The target is a Spy/CpxP family protein refolding chaperone from an unclassified Cupriavidus.

Target sequence: MGPDMMGGGMGPGMMGGYGEGHGMGMGAQHWARIPGMNLSDEQRAKINRIADDTRKAHCTTVGAMMDQQARLRDLYGAQKPDEAAIDDTYKTIGKLRSQMYDSTVDAHKRMEAVLTKEQQDVLHRYWR

Starting binder: DDDDDDDDDEILERLLKKALKIVEKLWDEFFDAIFDGDDGDDEEIFELLEKIEKAEKILVAIRKARA

In silico complex, binder last:
Amino acid sequence: MGPDMMGGGMGPGMMGGYGEGHGMGMGAQHWARIPGMNLSDEQRAKINRIADDTRKAHCTTVGAMMDQQARLRDLYGAQKPDEAAIDDTYKTIGKLRSQMYDSTVDAHKRMEAVLTKEQQDVLHRYWR
Amino acid sequence: DDDDDDDDDEILERLLKKALKIVEKLWDEFFDAIFDGDDGDDEEIFELLEKIEKAEKILVAIRKARA
């Protein structure tokens, strides 16, 4: 029983990157937990496509965050502080943080557009 | 406890070291949450990003007070 024989739980071609649908809370299963939502199969597929696209964007943003955090460790570990480089790194991290927030908000708005008006009312009562 | 010259330098140095450790720990927690993948909930991720932002603002303020 090899560790890679268990792939394809979501679908045959979706074995890329681990954590799809789990780490970001965006997959159709997250939305299906909301009482009264009753997602159709078509709605679930559309929501999962949006979640997959968002996860790809988040992977890129997280990779850039890791680079910047590593740069900060080097800058603070140096004997001579480079204040301009430190400031530039924090500005870049701020932009990356905003990109992550914006991407998640955009994904939720796109997923809401998949829902019927009644389902949207259910969602807004649940989140409020 | 007489003059505050020596106390200010030592306090700022200690605060800087503490702030750096806190920021590094929060980044570690953030990356763990991103790569763990089991929760399926973004609330933890965004709470950590908010904590990181606040800790980084404190770190910047300490640096500017030393400058």

Every structure and binding outcome here comes from computation rather than experiment.

Would a variant with V to Q at position 60 and R to H at position 63 be a stronger or a weaker candidate? Stronger, the prediction says, and it becomes the running best. In the binder's second helix, Q60 rests on the target's Y90, as valine did. H63 trades arginine's salt bridge with target E83 for a hydrogen bond, keeps Y76 and I86, and adds P81. A compact ring may suit this patch, but the pose shifts and neither substitution is tested alone.

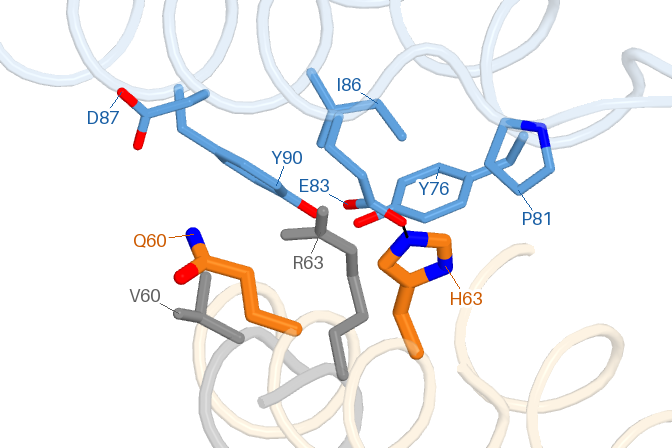
R to H at 63 and V to Q at 60 near target Y76, P81, E83 and Y90, with old side chains gray, new ones orange and target residues blue. Only one of the repeated predictions is pictured each time, with dashes for its possible hydrogen bonds; some don't hold up in repeat predictions, and the text doesn't count them.

Would L to I at position 16 and E to D at position 56 change binding? Yes, it is predicted to weaken, so both are dropped. I16, in the first helix, keeps leucine's contact with target Y76. D56, in the second, still meets target Y90 but loses the salt bridge to R97, perhaps because aspartate is a carbon shorter.

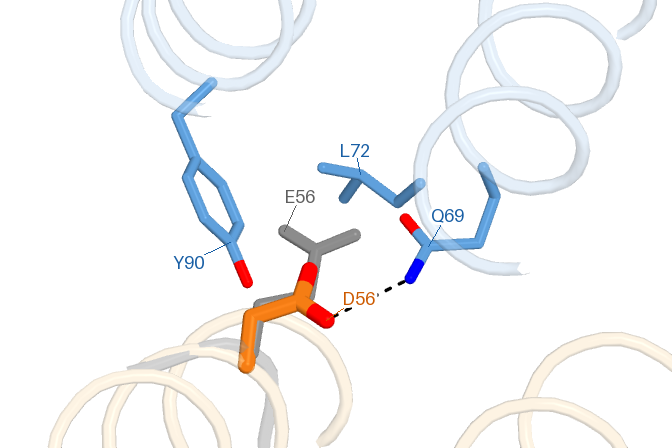
E to D at 56 near target Q69, L72 and Y90, with the old binder laid onto the new pose.

Should we expect D to L at position 39 and E to Q at position 53 to boost binding? No, expect little change, and the running best stays. In the binder's loop, position 39 gives up a hydrogen bond to target Q29 and only grazes G25 and R55. Q53 lies against target R97 as glutamate did, suggesting that this contact can do without the charge.

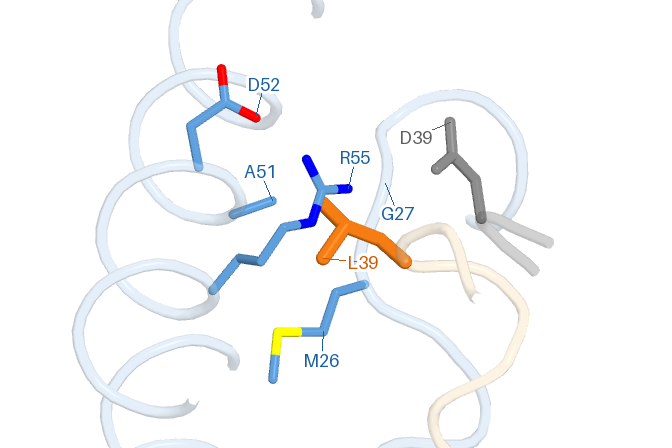
D to L at 39 near target M26, G27 and R55, with the old binder laid onto the new pose.

Do D to P at position 36 and E to A at position 56 compromise binding? Yes, in the prediction, and neither is kept. Proline, at the end of the first helix, loses only a faint touch on target H22. A56 still meets target Y90 but cannot form a salt bridge, and the binder's E53 also slips off R97. Losing hold of that arginine is a plausible cost, though proline may disturb the backbone too.

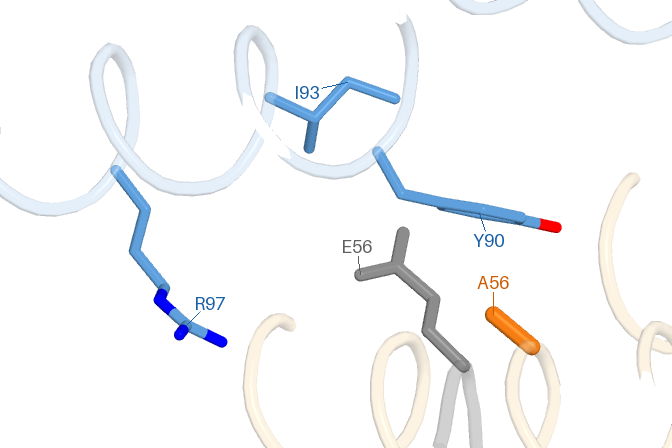
E to A at 56 beside target Y90, I93 and R97.

Does a variant with E to D at position 50 and L to I at position 59 bind less well than the running best? No, it is predicted to bind better, and both substitutions carry forward. Position 50 has no stable target contact either way, and I59 sits against target Y76 as leucine did. These contacts don't explain the gain. It may come from the shifted pose, which brings binder F30 onto target V62 and binder L49 onto target M65.

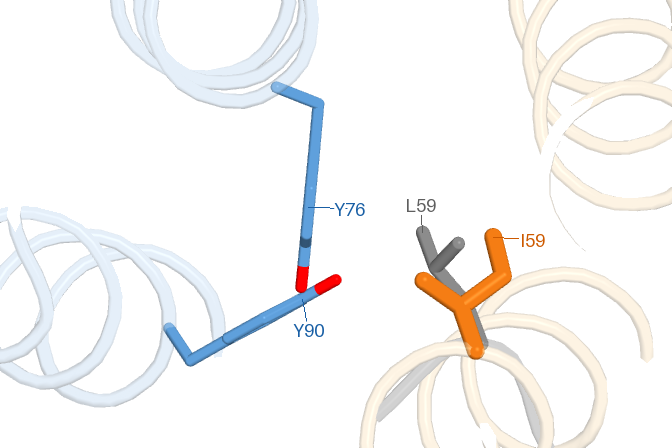
L to I at 59 beside target Y76 and Y90.

How do D to V at position 41 and E to D at position 56 affect the thermodynamic favourability of binding? The computed favourability goes down, and the variant is set aside. Loop position 41 makes no lasting contact before or after, while D56 again loses the salt bridge to target R97. Binder W27 and F35 also lose hydrophobic contacts. Every shortening of E56 has accompanied a decline, though always alongside another substitution.

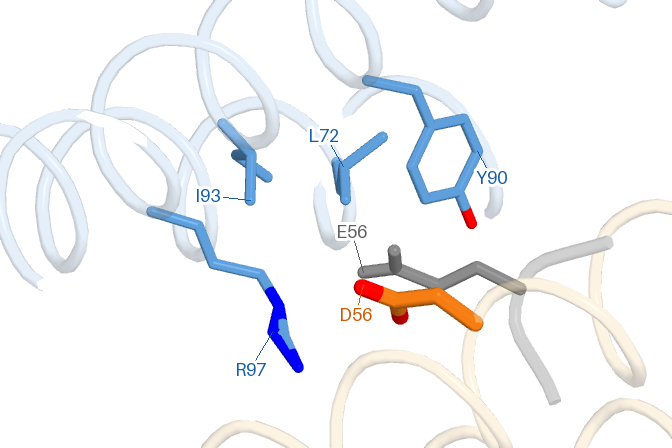
E to D at 56 beside target L72, Y90, I93 and R97.

Would D to L at position 41 and L to D at position 49 make a stronger or a weaker candidate? Far weaker, by prediction, so both are discarded. L41 finds target M26. D49, in the second helix, leaves target M65 for M100 and a salt bridge with R97, while binder F30 and F35 lose contacts with the target's M65, V62 and M66. The new charge pair probably cannot repay the cost of putting a carboxylate among methionines.

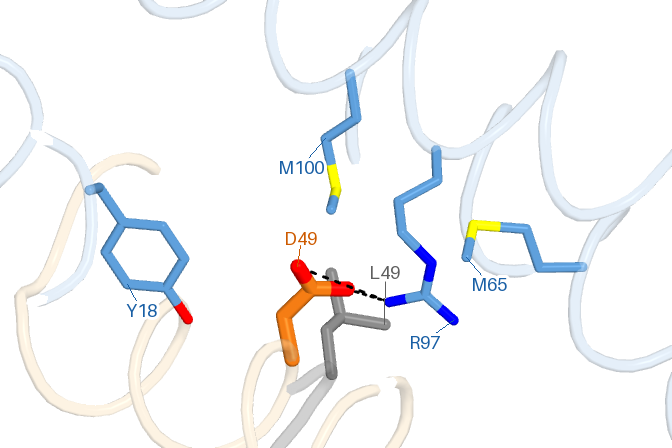
L to D at 49 near target M65, R97 and M100.

Would L to Y at position 20 and H to R at position 63 leave the binder binding any differently? Yes, more weakly in the model, and the running best stands. Y20, in the first helix, meets target Y76 as leucine did. R63 regains its salt bridge with target E83 and touches I86 but loses P81, and binder I59 comes off Y76. Either larger side chain could be upsetting the fit around that tyrosine.

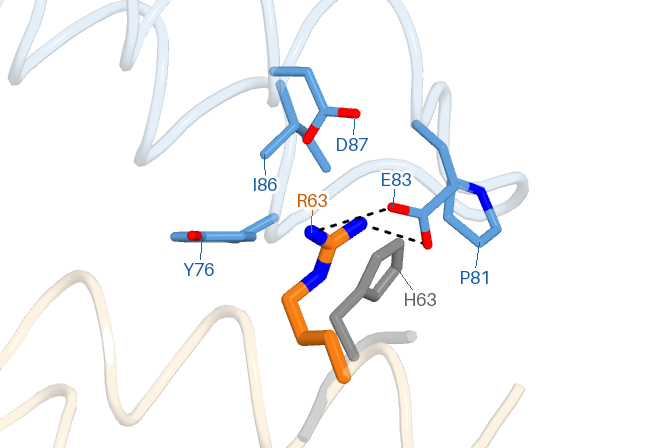
H to R at 63 near target Y76, P81, E83 and I86.

Should we expect a boost from L to W at position 20 and E to M at position 53? No, expect a steep decline, and neither is retained. Binder L20 and E53 lay against target Y76 and R97 respectively, but the variant cannot be placed reliably, so its contacts are unknown. Tryptophan may be too bulky, which would fit the tyrosine result, although M53 could also be responsible.

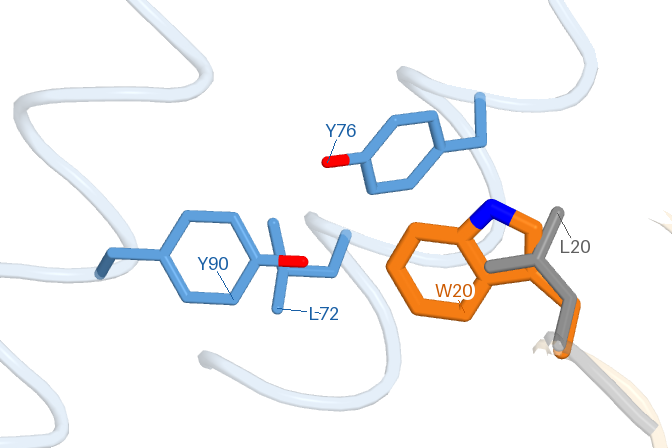
L to W at 20 near target L72, Y76 and Y90, with the variant laid onto the earlier design's pose.

Do D to N at position 39 and L to P at position 49 compromise binding? Yes, severely, according to the prediction, and both are dropped. Binder D39 only brushed target H30, whereas L49 rested on target M65. No trustworthy arrangement emerges for the variant. Proline is the likelier cause, since it removes the leucine and interrupts the helix's backbone hydrogen bonds.

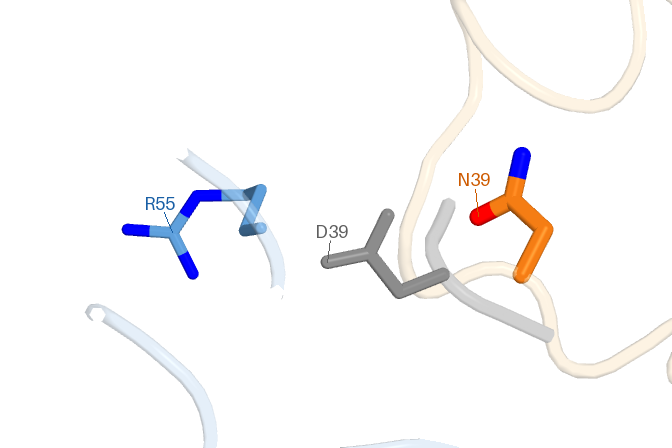
D to N at 39 near target R55, with the variant laid onto the earlier design's pose.

Does the variant with F to L at position 30 bind less well? No, it is predicted to bind better and becomes the running best, with the credit going to this substitution alone. In the first helix, phenylalanine touched target V62, M65 and M100, while leucine keeps only V62. The smaller side chain may let the helix settle differently: binder W27 gains target V62 and M66, and binder V23 reaches Q69, although binder F35 and L49 lose contacts.

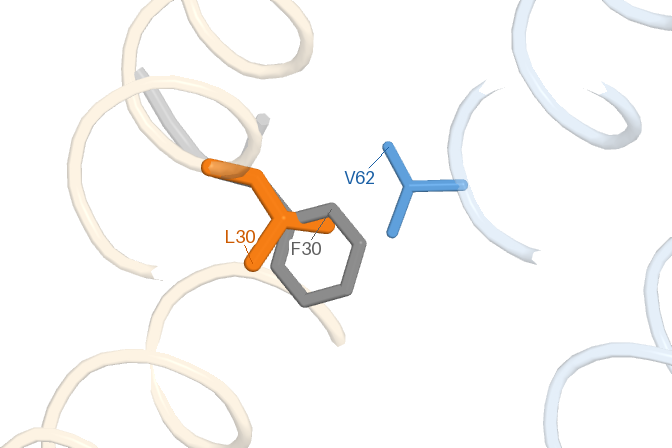
F to L at 30 beside target V62, with the old binder laid onto the new pose.

How is the favourability of binding affected by D to S at position 41? It is essentially unaffected in the model, so aspartate stays. D41 lay against target G23, and serine just skims M24 and G25. This loop-to-loop contact seems to have little need of a charge.

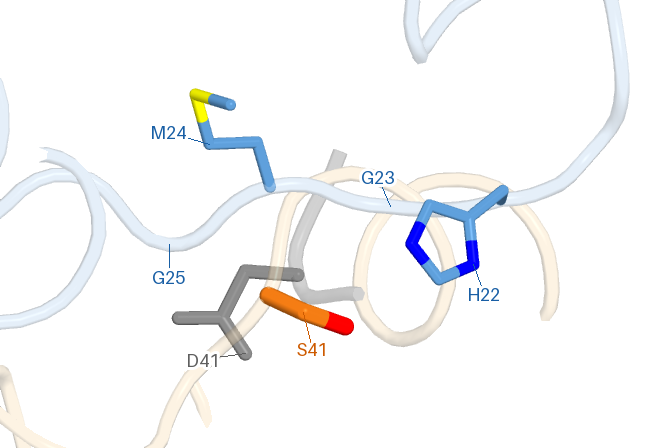
D to S at 41 near target G23, M24 and G25.

Would I to M at position 45 and H to K at position 63 give a stronger or a weaker candidate? Much weaker, the model says, and the variant is discarded. I45, early in the second helix, hardly reached target M100, while H63 lay against target Y76 and P81 and hydrogen-bonded to E83. The variant's placement is too uncertain to read contacts from. Flexible lysine may be a poor replacement for the ring, but the substitutions are not separated.

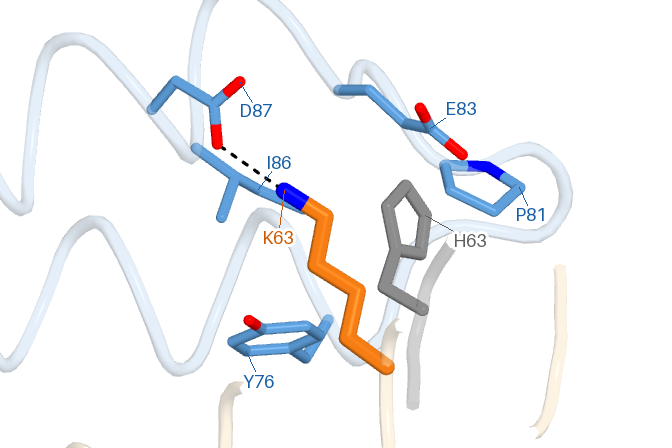
H to K at 63 near target Y76, P81 and E83.

Would W to F at position 27 and I to M at position 45 change binding? Yes, it is predicted to strengthen, and both carry forward. F27, in the first helix, keeps target M65, M66 and Q69, but gives up V62 and tryptophan's hydrogen bond to Q69. Binder E56 also loses a hydrogen bond to Q69. The longer M45 settles against target H58 and M100, possibly filling space that isoleucine left open. Either substitution could drive the gain, and methionine's presence here points to K63 as the previous variant's problem.

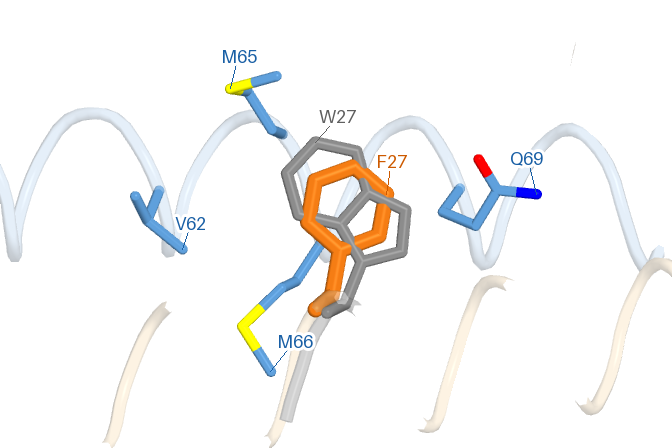
W to F at 27 beside target V62, M65, M66 and Q69.

Should we expect F to Y at position 31 and I to V at position 34 to boost binding? No, expect about the same, and neither is adopted. In the first helix, Y31 keeps target V62 and M66 but loses C59, while V34 holds target H58 and C59 as isoleucine did. This face appears to tolerate modest changes that preserve most of its packing.

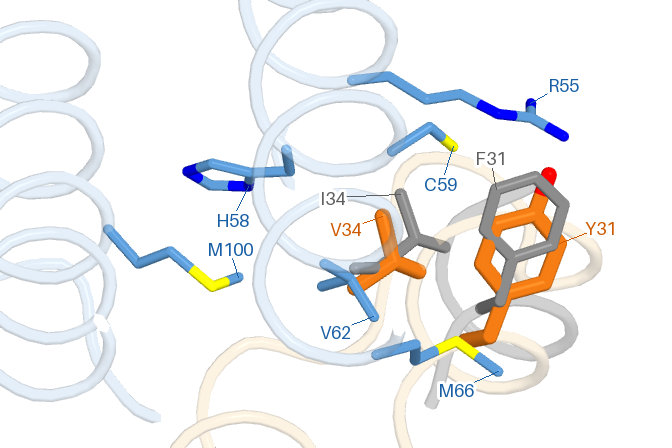
F to Y at 31 and I to V at 34 near target H58, C59, V62 and M66.

Do Q to V at position 60 and I to L at position 62 compromise binding? No, predicted binding is intact but no better, so the running best stays. V60 keeps target Y90 and adds M1, while binder position 62 has no settled contact with either side chain. That valine returns so easily hints that H63 mattered more than Q60 in the first variant.

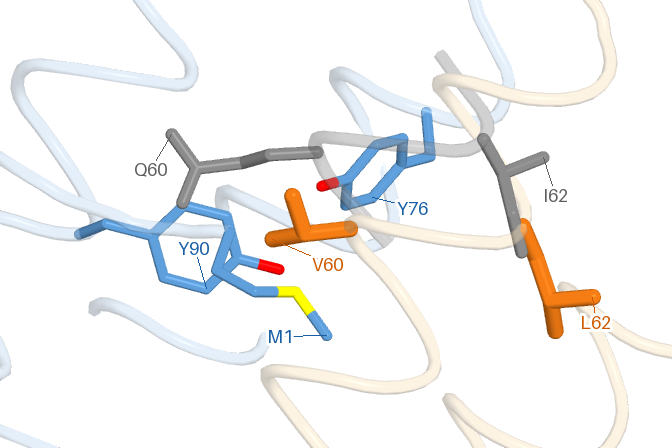
Q to V at 60 and I to L at 62 near target M1, Y76 and Y90.

The best design overall is the variant that introduced F27 and M45, and it also carries L30, D50, I59, Q60 and H63. It is predicted to bind far better than the starting binder, with a confidently modelled interface.

Final binder: DDDDDDDDDEILERLLKKALKIVEKLFDELFDAIFDGDDGDDEEMFELLDKIEKAEKIIQAIHKARA

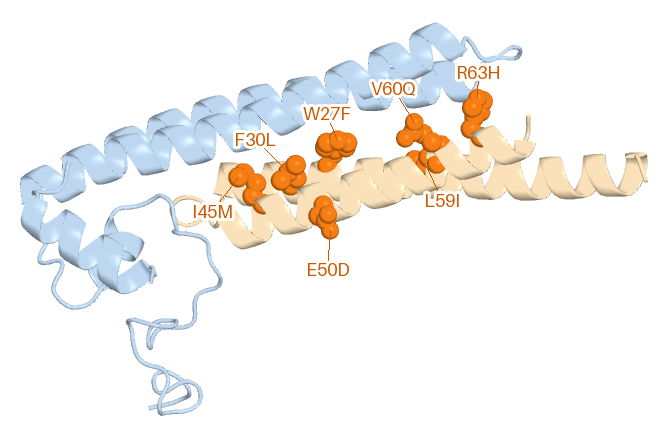
The whole final complex, with the target pale blue, the binder pale orange and side chains that differ from the start as orange spheres.

The predictions favor a hydrophobic binder face against the target's stretch from H58 to Q69, with F27, L30, an aromatic at 31 and a branched aliphatic at 34. Bigger is not always better, since leucine beats phenylalanine at 30. From the second helix, M45 and L49 cover target M100, with L49 also on M65, and F46 meets Y101 and T104. Around target Y76, the preferred set is binder L16, L20, I59 and H63, with the histidine also hydrogen-bonding to E83.

Near target Y90 and R97, the models favor keeping glutamate at binder position 56, although in the final design it is E53 that makes the salt bridge to R97. Binder positions 41 and 60 look more forgiving. The substitutions to avoid are aspartate or proline at 49, large aromatics at 20, shorter side chains at 56, and lysine or arginine at 63, with the caution that each of those declines came from a variant with a second substitution.